# Design review: an antibody Fv against a RecG C-terminal domain protein

A surface made largely of loops, small side chains and scattered charges poses a hard chemical problem. It offers little hydrophobic area to bury, and each polar group that a binder covers needs a partner to replace the water it loses. Such was the site on this target, an ATP-dependent DNA helicase RecG C-terminal domain-containing protein from Pseudomonadota. All structures and binding effects here were computed and would need experimental confirmation.

Target sequence: MAESHVVSGLIAKRAEMAGLIDHHKKELSRIAGDLAHVDATIKLFAPEINLRTMHVKAHRQRNQFFRPGECQRLVLEDFRAADGAALSSRQIADQLASKKGLGADMTVQMQKNALAVLHRLEKVGMVVPAGRDGQAQTWKLV

Starting Fv: VH: QVQLVQSGAEVKKPGASVKVSCKAFGYTFTNHRMHWVRQAPGQGLEWVGWIDPDDSRTRYAQKFQGRVTMTRDTSISTAYMELSRLRSDDTAVYYCARLSVTLASGFYSWGQGTMVTVSS VL: DIQMTQSPSSVSASVGDRVTIACQASQYEKYGVNWYQQRPGKAPQLLIYAADRLQSGVPSRFSGSGSGTDFTLTINSLQPEDFATYYCQQRLDGVYTFGGGTKLEIK

Numbering runs sequentially along each chain. Binder residues are marked VH or VL, and unmarked residues belong to the target.

In the starting model, VH Arg33, VL Arg91 and VL Tyr96 gathered around target Asp83. VH Thr28 and VH Asn31 lay against the loop carrying Gly131, VH Asp52 and VH Asp54 formed salt bridges with Lys140, and VH Leu103 and VL Tyr31 rested on the target's helices.

## 1. Asparagine in place of VH Arg33

In silico, asparagine in place of VH Arg33 lowered affinity sharply. This CDR-H1 arginine had formed a salt bridge with target Asp83, hydrogen-bonded to its backbone and lain against both it and Gly84. The variant gave no reliable bound structure. Asparagine is short and neutral, so it probably lacked both the reach and the charge for this role.

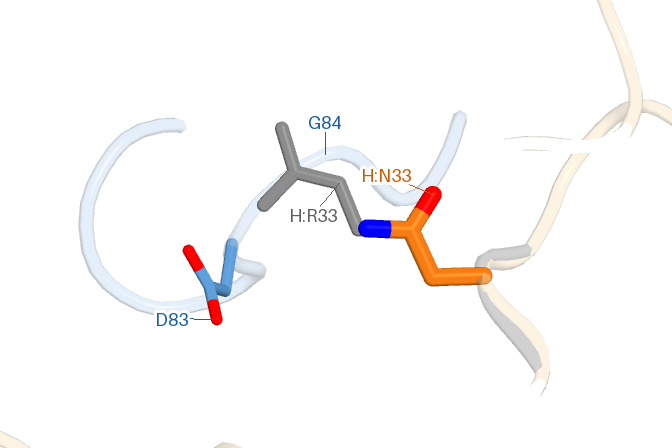
Asparagine (orange) in place of VH Arg33 (gray) is overlaid on the earlier pose, with target Asp83 and Gly84 in blue. In every panel, a dashed line is a polar contact in that particular model; the text counts only contacts that most of the models share.

## 2. Tyrosines in place of VH Arg33 and VL Arg91

With tyrosines in place of VH Arg33 and VL Arg91, the prediction was much looser binding. VL Arg91, in CDR-L3, had also paired with target Asp83, and had hydrogen-bonded to the backbone of Ala81. The edits thus took away the aspartate's positive partners. The complex could not be modelled with confidence, and the share of each edit was unresolved.

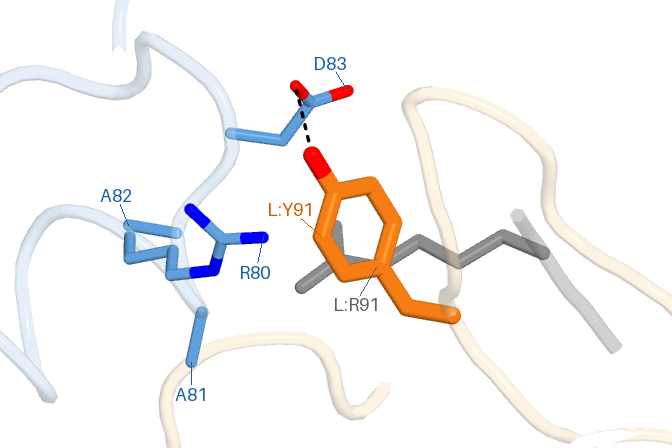
Tyrosine in place of VL Arg91 is shown with target Arg80, Ala81, Ala82 and Asp83.

## 3. Histidine in place of VL Tyr96

Put simply, histidine in place of VL Tyr96 was predicted to leave the Fv sticking about as tightly as before. The CDR-L3 tyrosine had hydrogen-bonded to target Asp83, and histidine did likewise, suggesting that a ring NH could stand in for the hydroxyl. The edit was not carried forward.

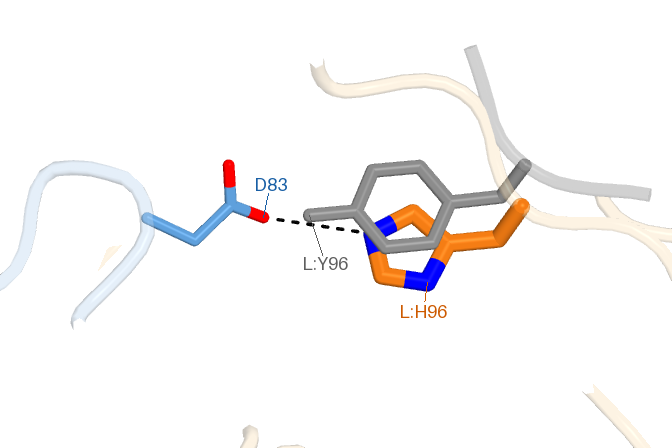
Histidine in place of VL Tyr96 appears beside target Asp83.

## 4. Glycine in place of VH Thr28, tyrosine in place of VH Asn31

The variant with glycine in place of VH Thr28 and tyrosine in place of VH Asn31 fell far short of the running best in computed binding. In CDR-H1, the threonine had touched target Gly131 and hydrogen-bonded to the Arg132 backbone. The asparagine had nestled against Ala86 and Gly131, hydrogen-bonding to their backbones and to Thr138. No dependable pose emerged. The lost hydroxyl, the bulk of the new ring or both may have spoiled this close fit.

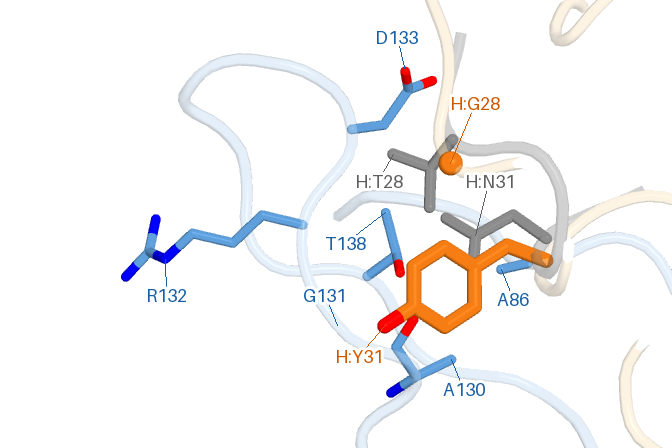
Glycine in place of VH Thr28 and tyrosine in place of VH Asn31 are shown with target Ala86, Ala130 to Asp133 and Thr138.

## 5. Isoleucine in place of VH Ala104

In silico, isoleucine in place of VH Ala104 greatly reduced affinity. The CDR-H3 alanine had only grazed target Ala81, and the variant could not be placed reliably. A larger, branched side chain may have crowded the target or its own loop, since a light contact need not mean spare room.

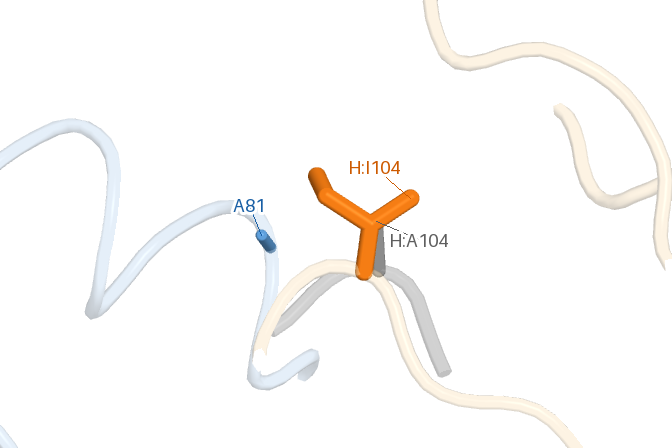
Isoleucine in place of VH Ala104 is overlaid on the earlier pose near target Ala81.

## 6. Glutamine in place of VH Asn31, tyrosine in place of VH Arg33

Introducing glutamine in place of VH Asn31 and tyrosine in place of VH Arg33 gave far looser predicted binding. Glutamine kept the amide, but its extra carbon could have misaligned the hydrogen bonds to target Gly131 and Thr138. With no trustworthy structure, that remained conjecture, and losing the arginine's salt bridge to Asp83 might have sufficed.

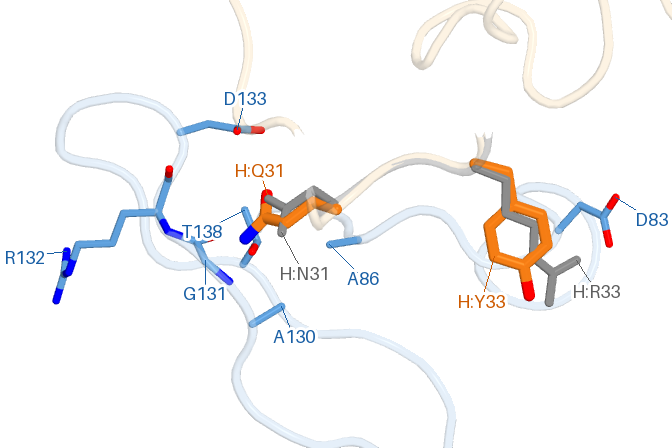
Glutamine in place of VH Asn31 and tyrosine in place of VH Arg33 are overlaid on the earlier pose near target Asp83, Ala86, Gly131 and Thr138.

## 7. Aspartate in place of VH Thr30, tyrosine in place of VH Arg33

Aspartate in place of VH Thr30, with tyrosine in place of VH Arg33, made the modelled Fv stick far less tightly. The CDR-H1 threonine had brushed target Lys140, which an aspartate could in principle attract. No convincing complex was obtained, and any such gain was apparently outweighed, most likely by the loss of the arginine at Asp83.

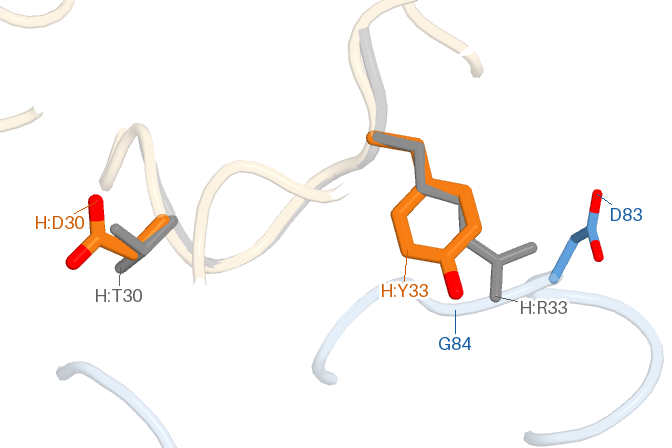
Aspartate in place of VH Thr30 and tyrosine in place of VH Arg33 are overlaid on the earlier pose, with target Asp83 and Gly84.

## 8. Glycine in place of VH Arg33

The variant with glycine in place of VH Arg33 badly underperformed the running best in predicted binding. Its pose was uncertain, but glycine had no side chain either to reach target Asp83 or to clash with it. This suggested that the arginine's own interactions were what its replacements lacked.

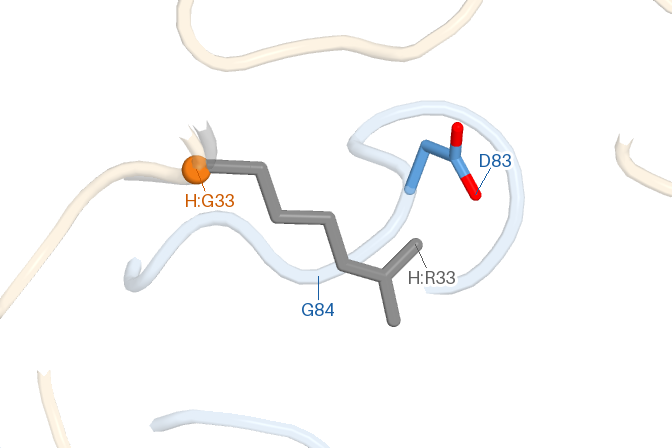
Glycine in place of VH Arg33 is overlaid on the earlier pose beside target Asp83 and Gly84.

## 9. Lysine in place of VH Arg33, phenylalanine in place of VL Arg53

In silico, lysine in place of VH Arg33 and phenylalanine in place of VL Arg53 lowered affinity steeply, leaving no credible pose. Lysine kept the charge but lacked the flat guanidinium group, which may have been needed to engage both the side chain and backbone of target Asp83. VL Arg53, in CDR-L2, had only skimmed Ser98, although its replacement could also have contributed.

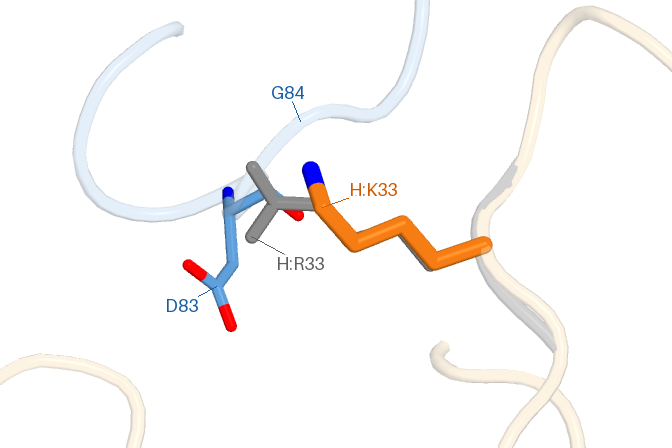
Lysine in place of VH Arg33 is overlaid on the earlier pose near target Asp83 and Gly84.

## 10. Serine in place of VH Asn31, tryptophan in place of VL Arg91

With serine in place of VH Asn31 and tryptophan in place of VL Arg91, computed binding became much looser. Serine may have been too short to bridge target Gly131 and Thr138, while tryptophan brought uncharged bulk where arginine had paired with Asp83. The bound arrangement was uncertain, and neither edit was tested alone.

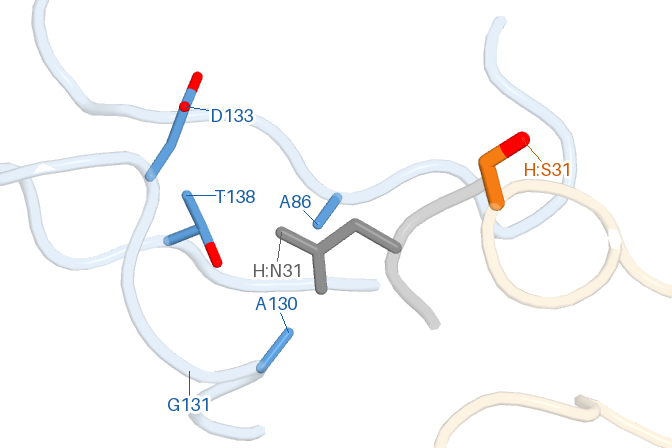
Serine in place of VH Asn31 is shown with target Ala86, Ala130, Gly131, Asp133 and Thr138.

## 11. Isoleucine in place of VH Leu103, glutamine in place of VL Arg91

Put simply, isoleucine in place of VH Leu103 and glutamine in place of VL Arg91 were predicted to weaken the Fv's hold severely. The CDR-H3 leucine had rested against target Asp78 and Gln95, and branching nearer the backbone might have disturbed that fit. Glutamine could donate hydrogen bonds but could not form a salt bridge with Asp83. No reliable structure was available to support either explanation.

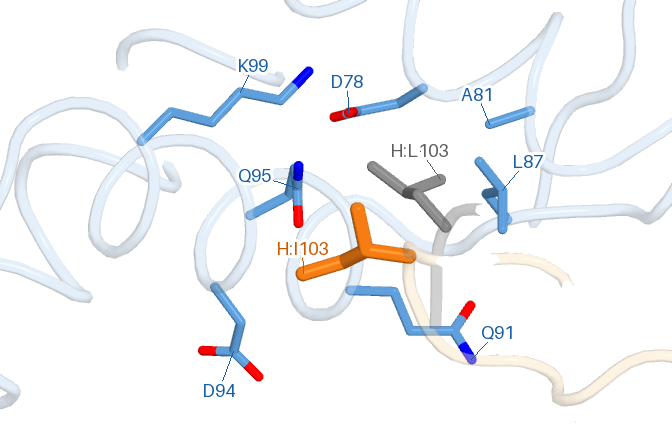
Isoleucine in place of VH Leu103 appears among target residues including Asp78, Ala81, Leu87 and Gln95.

## 12. Leucine in place of VL Tyr96

The variant with leucine in place of VL Tyr96 underperformed the running best, still the starting design, in predicted binding. Its pose was not well defined, but leucine could not supply the hydrogen bond to target Asp83. Given the tolerance for histidine, this position seemed to prefer a donor, perhaps one on a flat ring.

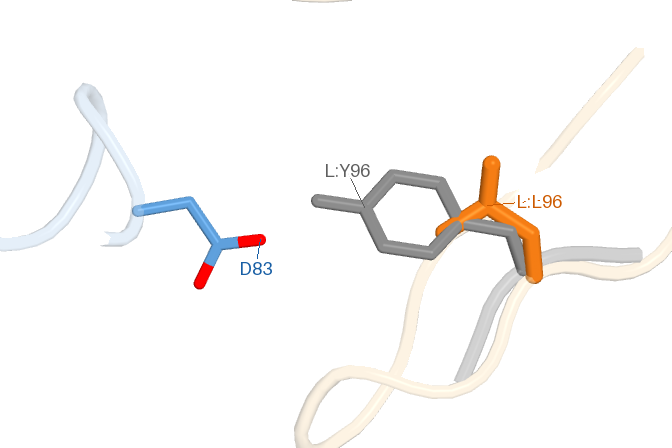
Leucine in place of VL Tyr96 is overlaid on the earlier pose beside target Asp83.

## 13. Proline in place of VH Leu103, leucine in place of VL Val33

In silico, proline in place of VH Leu103 and leucine in place of VL Val33 raised affinity, and this variant became the running best. Proline gave up the leucine's packing against target Asp78 and kept only a glancing contact with Gln95. VL position 33, in CDR-L1, made no persistent target contact before or after. The contacts therefore did not explain the gain. Proline may have stiffened CDR-H3, or the new leucine may have improved packing within the Fv.

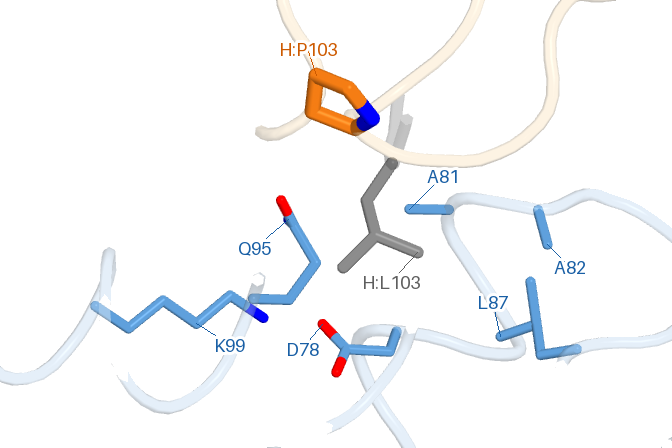
Proline in place of VH Leu103 is shown with target Asp78, Ala81, Ala82, Leu87, Gln95 and Lys99.

## 14. Glycine in place of VH Pro103

Introducing glycine in place of VH Pro103 gave far looser predicted binding and no dependable pose, so proline stayed. Its faint contact with target Gln95 seemed too small to account for the drop. Proline restricts the backbone whereas glycine frees it, so loop shape was the likelier cause.

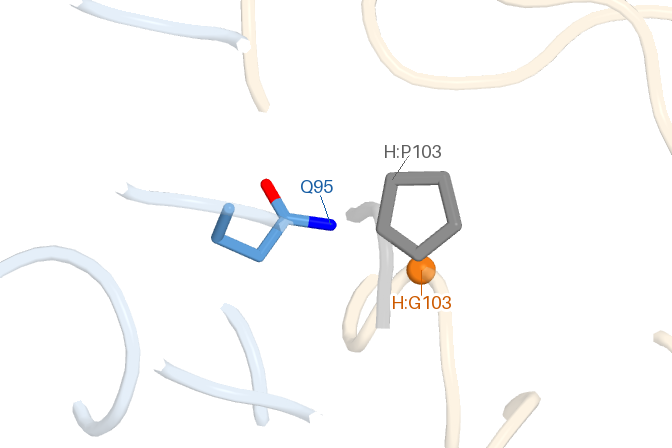
Glycine in place of VH Pro103 appears with target Gln95.

## 15. Serine in place of VL Glu29

Serine in place of VL Glu29 made the modelled Fv stick more tightly, and the edit joined the running best. Neither residue at this CDR-L1 position touched the target consistently, so direct contacts offered no explanation. Removing a negative charge might have eased longer-range repulsion or changed how the loop settled.

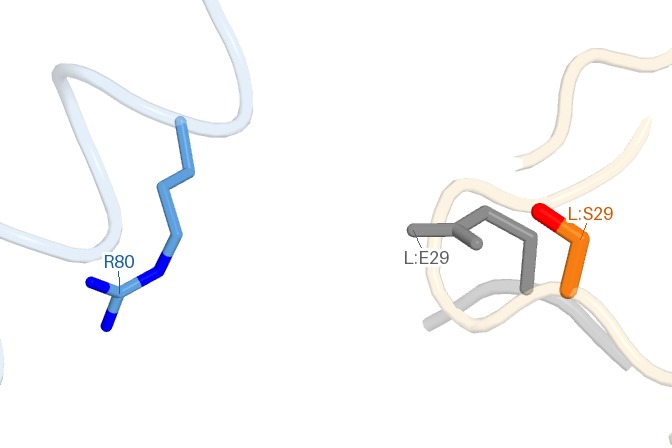
Serine in place of VL Glu29 is shown with target Arg80.

## 16. Glycine in place of VH Ser56, serine in place of VL Gly94

The variant with glycine in place of VH Ser56 and serine in place of VL Gly94 outperformed the running best in computed binding, and both edits were kept. In CDR-L3, VL Gly94 had scarcely reached target Asp83, whereas serine hydrogen-bonded to it. A small hydroxyl suited an already surrounded carboxylate and plausibly helped. VH position 56, in CDR-H2, had no lasting target contact in either form, but an indirect contribution could not be excluded.

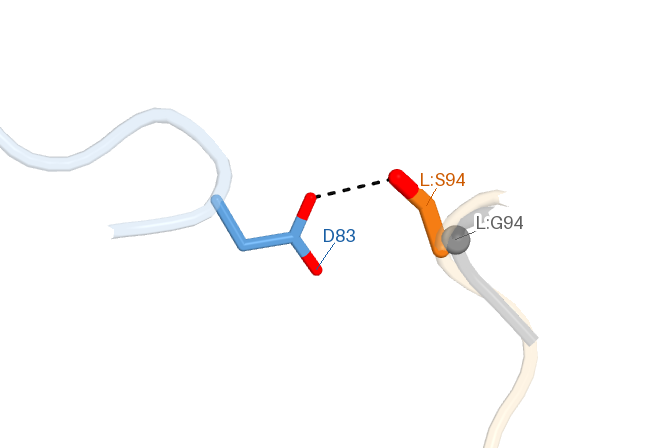
Serine in place of VL Gly94 appears beside target Asp83.

## 17. Valine in place of VH Thr28, alanine in place of VH Pro103

In silico, valine in place of VH Thr28 and alanine in place of VH Pro103 lowered affinity, and neither was kept. Valine, shaped like threonine but without its hydroxyl, lost the hydrogen bond to the target Arg132 backbone and only brushed Gly131 to Asp133. Alanine lightly touched Ala81 and Gln95, and presumably restrained the loop less than proline. Either edit could have caused the decline, which came despite a new salt bridge between VL Lys30 and target Glu77.

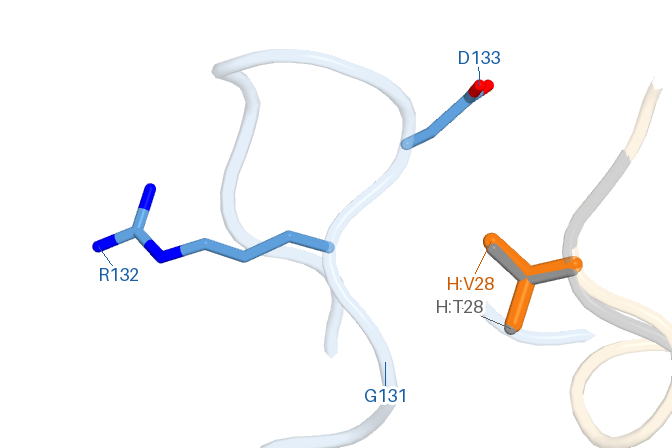
Valine in place of VH Thr28 is shown with target Gly131, Arg132 and Asp133, with the earlier binder overlaid on the new pose.

## The resulting design

Variant 16 was the best overall, with predicted binding far stronger than that of the start. It carried VH Gly56, VH Pro103, VL Ser29, VL Leu33 and VL Ser94.

Final Fv: VH: QVQLVQSGAEVKKPGASVKVSCKAFGYTFTNHRMHWVRQAPGQGLEWVGWIDPDDGRTRYAQKFQGRVTMTRDTSISTAYMELSRLRSDDTAVYYCARLSVTPASGFYSWGQGTMVTVSS VL: DIQMTQSPSSVSASVGDRVTIACQASQYSKYGLNWYQQRPGKAPQLLIYAADRLQSGVPSRFSGSGSGTDFTLTINSLQPEDFATYYCQQRLDSVYTFGGGTKLEIK

Its confidently modelled interface retained the starting polar contacts. In addition, VL Ser94 hydrogen-bonded to target Asp83, and VL Tyr31 and VL Arg91 extended their contacts to Arg80. In CDR-H3, packing had shifted to the proline's neighbours, with VH Val101 against Leu87, VH Thr102 against Gln91 and VH Ala104 against Ala81.

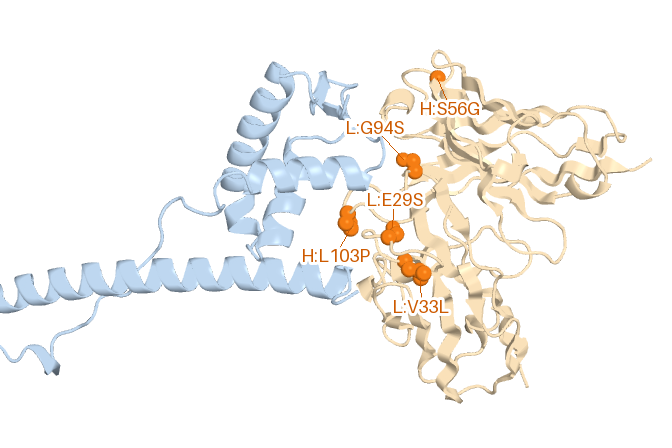
The final complex is shown with the target in pale blue, the binder in pale orange and side chains that differ from the start as orange spheres.

## What this target wants from a binder

Above all, the predictions favored surrounding target Asp83 with positive charge and hydrogen-bond donors: arginine at VH 33 and VL 91, tyrosine or histidine at VL 96, and probably serine at VL 94. The case was firmest for VH Arg33, since VL Arg91 was only ever changed alongside another residue.

Along the Gly131 loop, they favored the compact polar side chains of VH Thr28 and VH Asn31, again on the evidence of paired edits. VH Asp52 and VH Asp54 complemented Lys140 but were never varied. Elsewhere, the preference was for a restraining proline at VH 103, a small side chain at VH 104 and serine over glutamate at VL 29.

The predictions argued against replacing the arginines at Asp83, removing hydrogen-bond donors from the interface, freeing CDR-H3 with glycine at VH 103 or adding branched bulk at VH 104.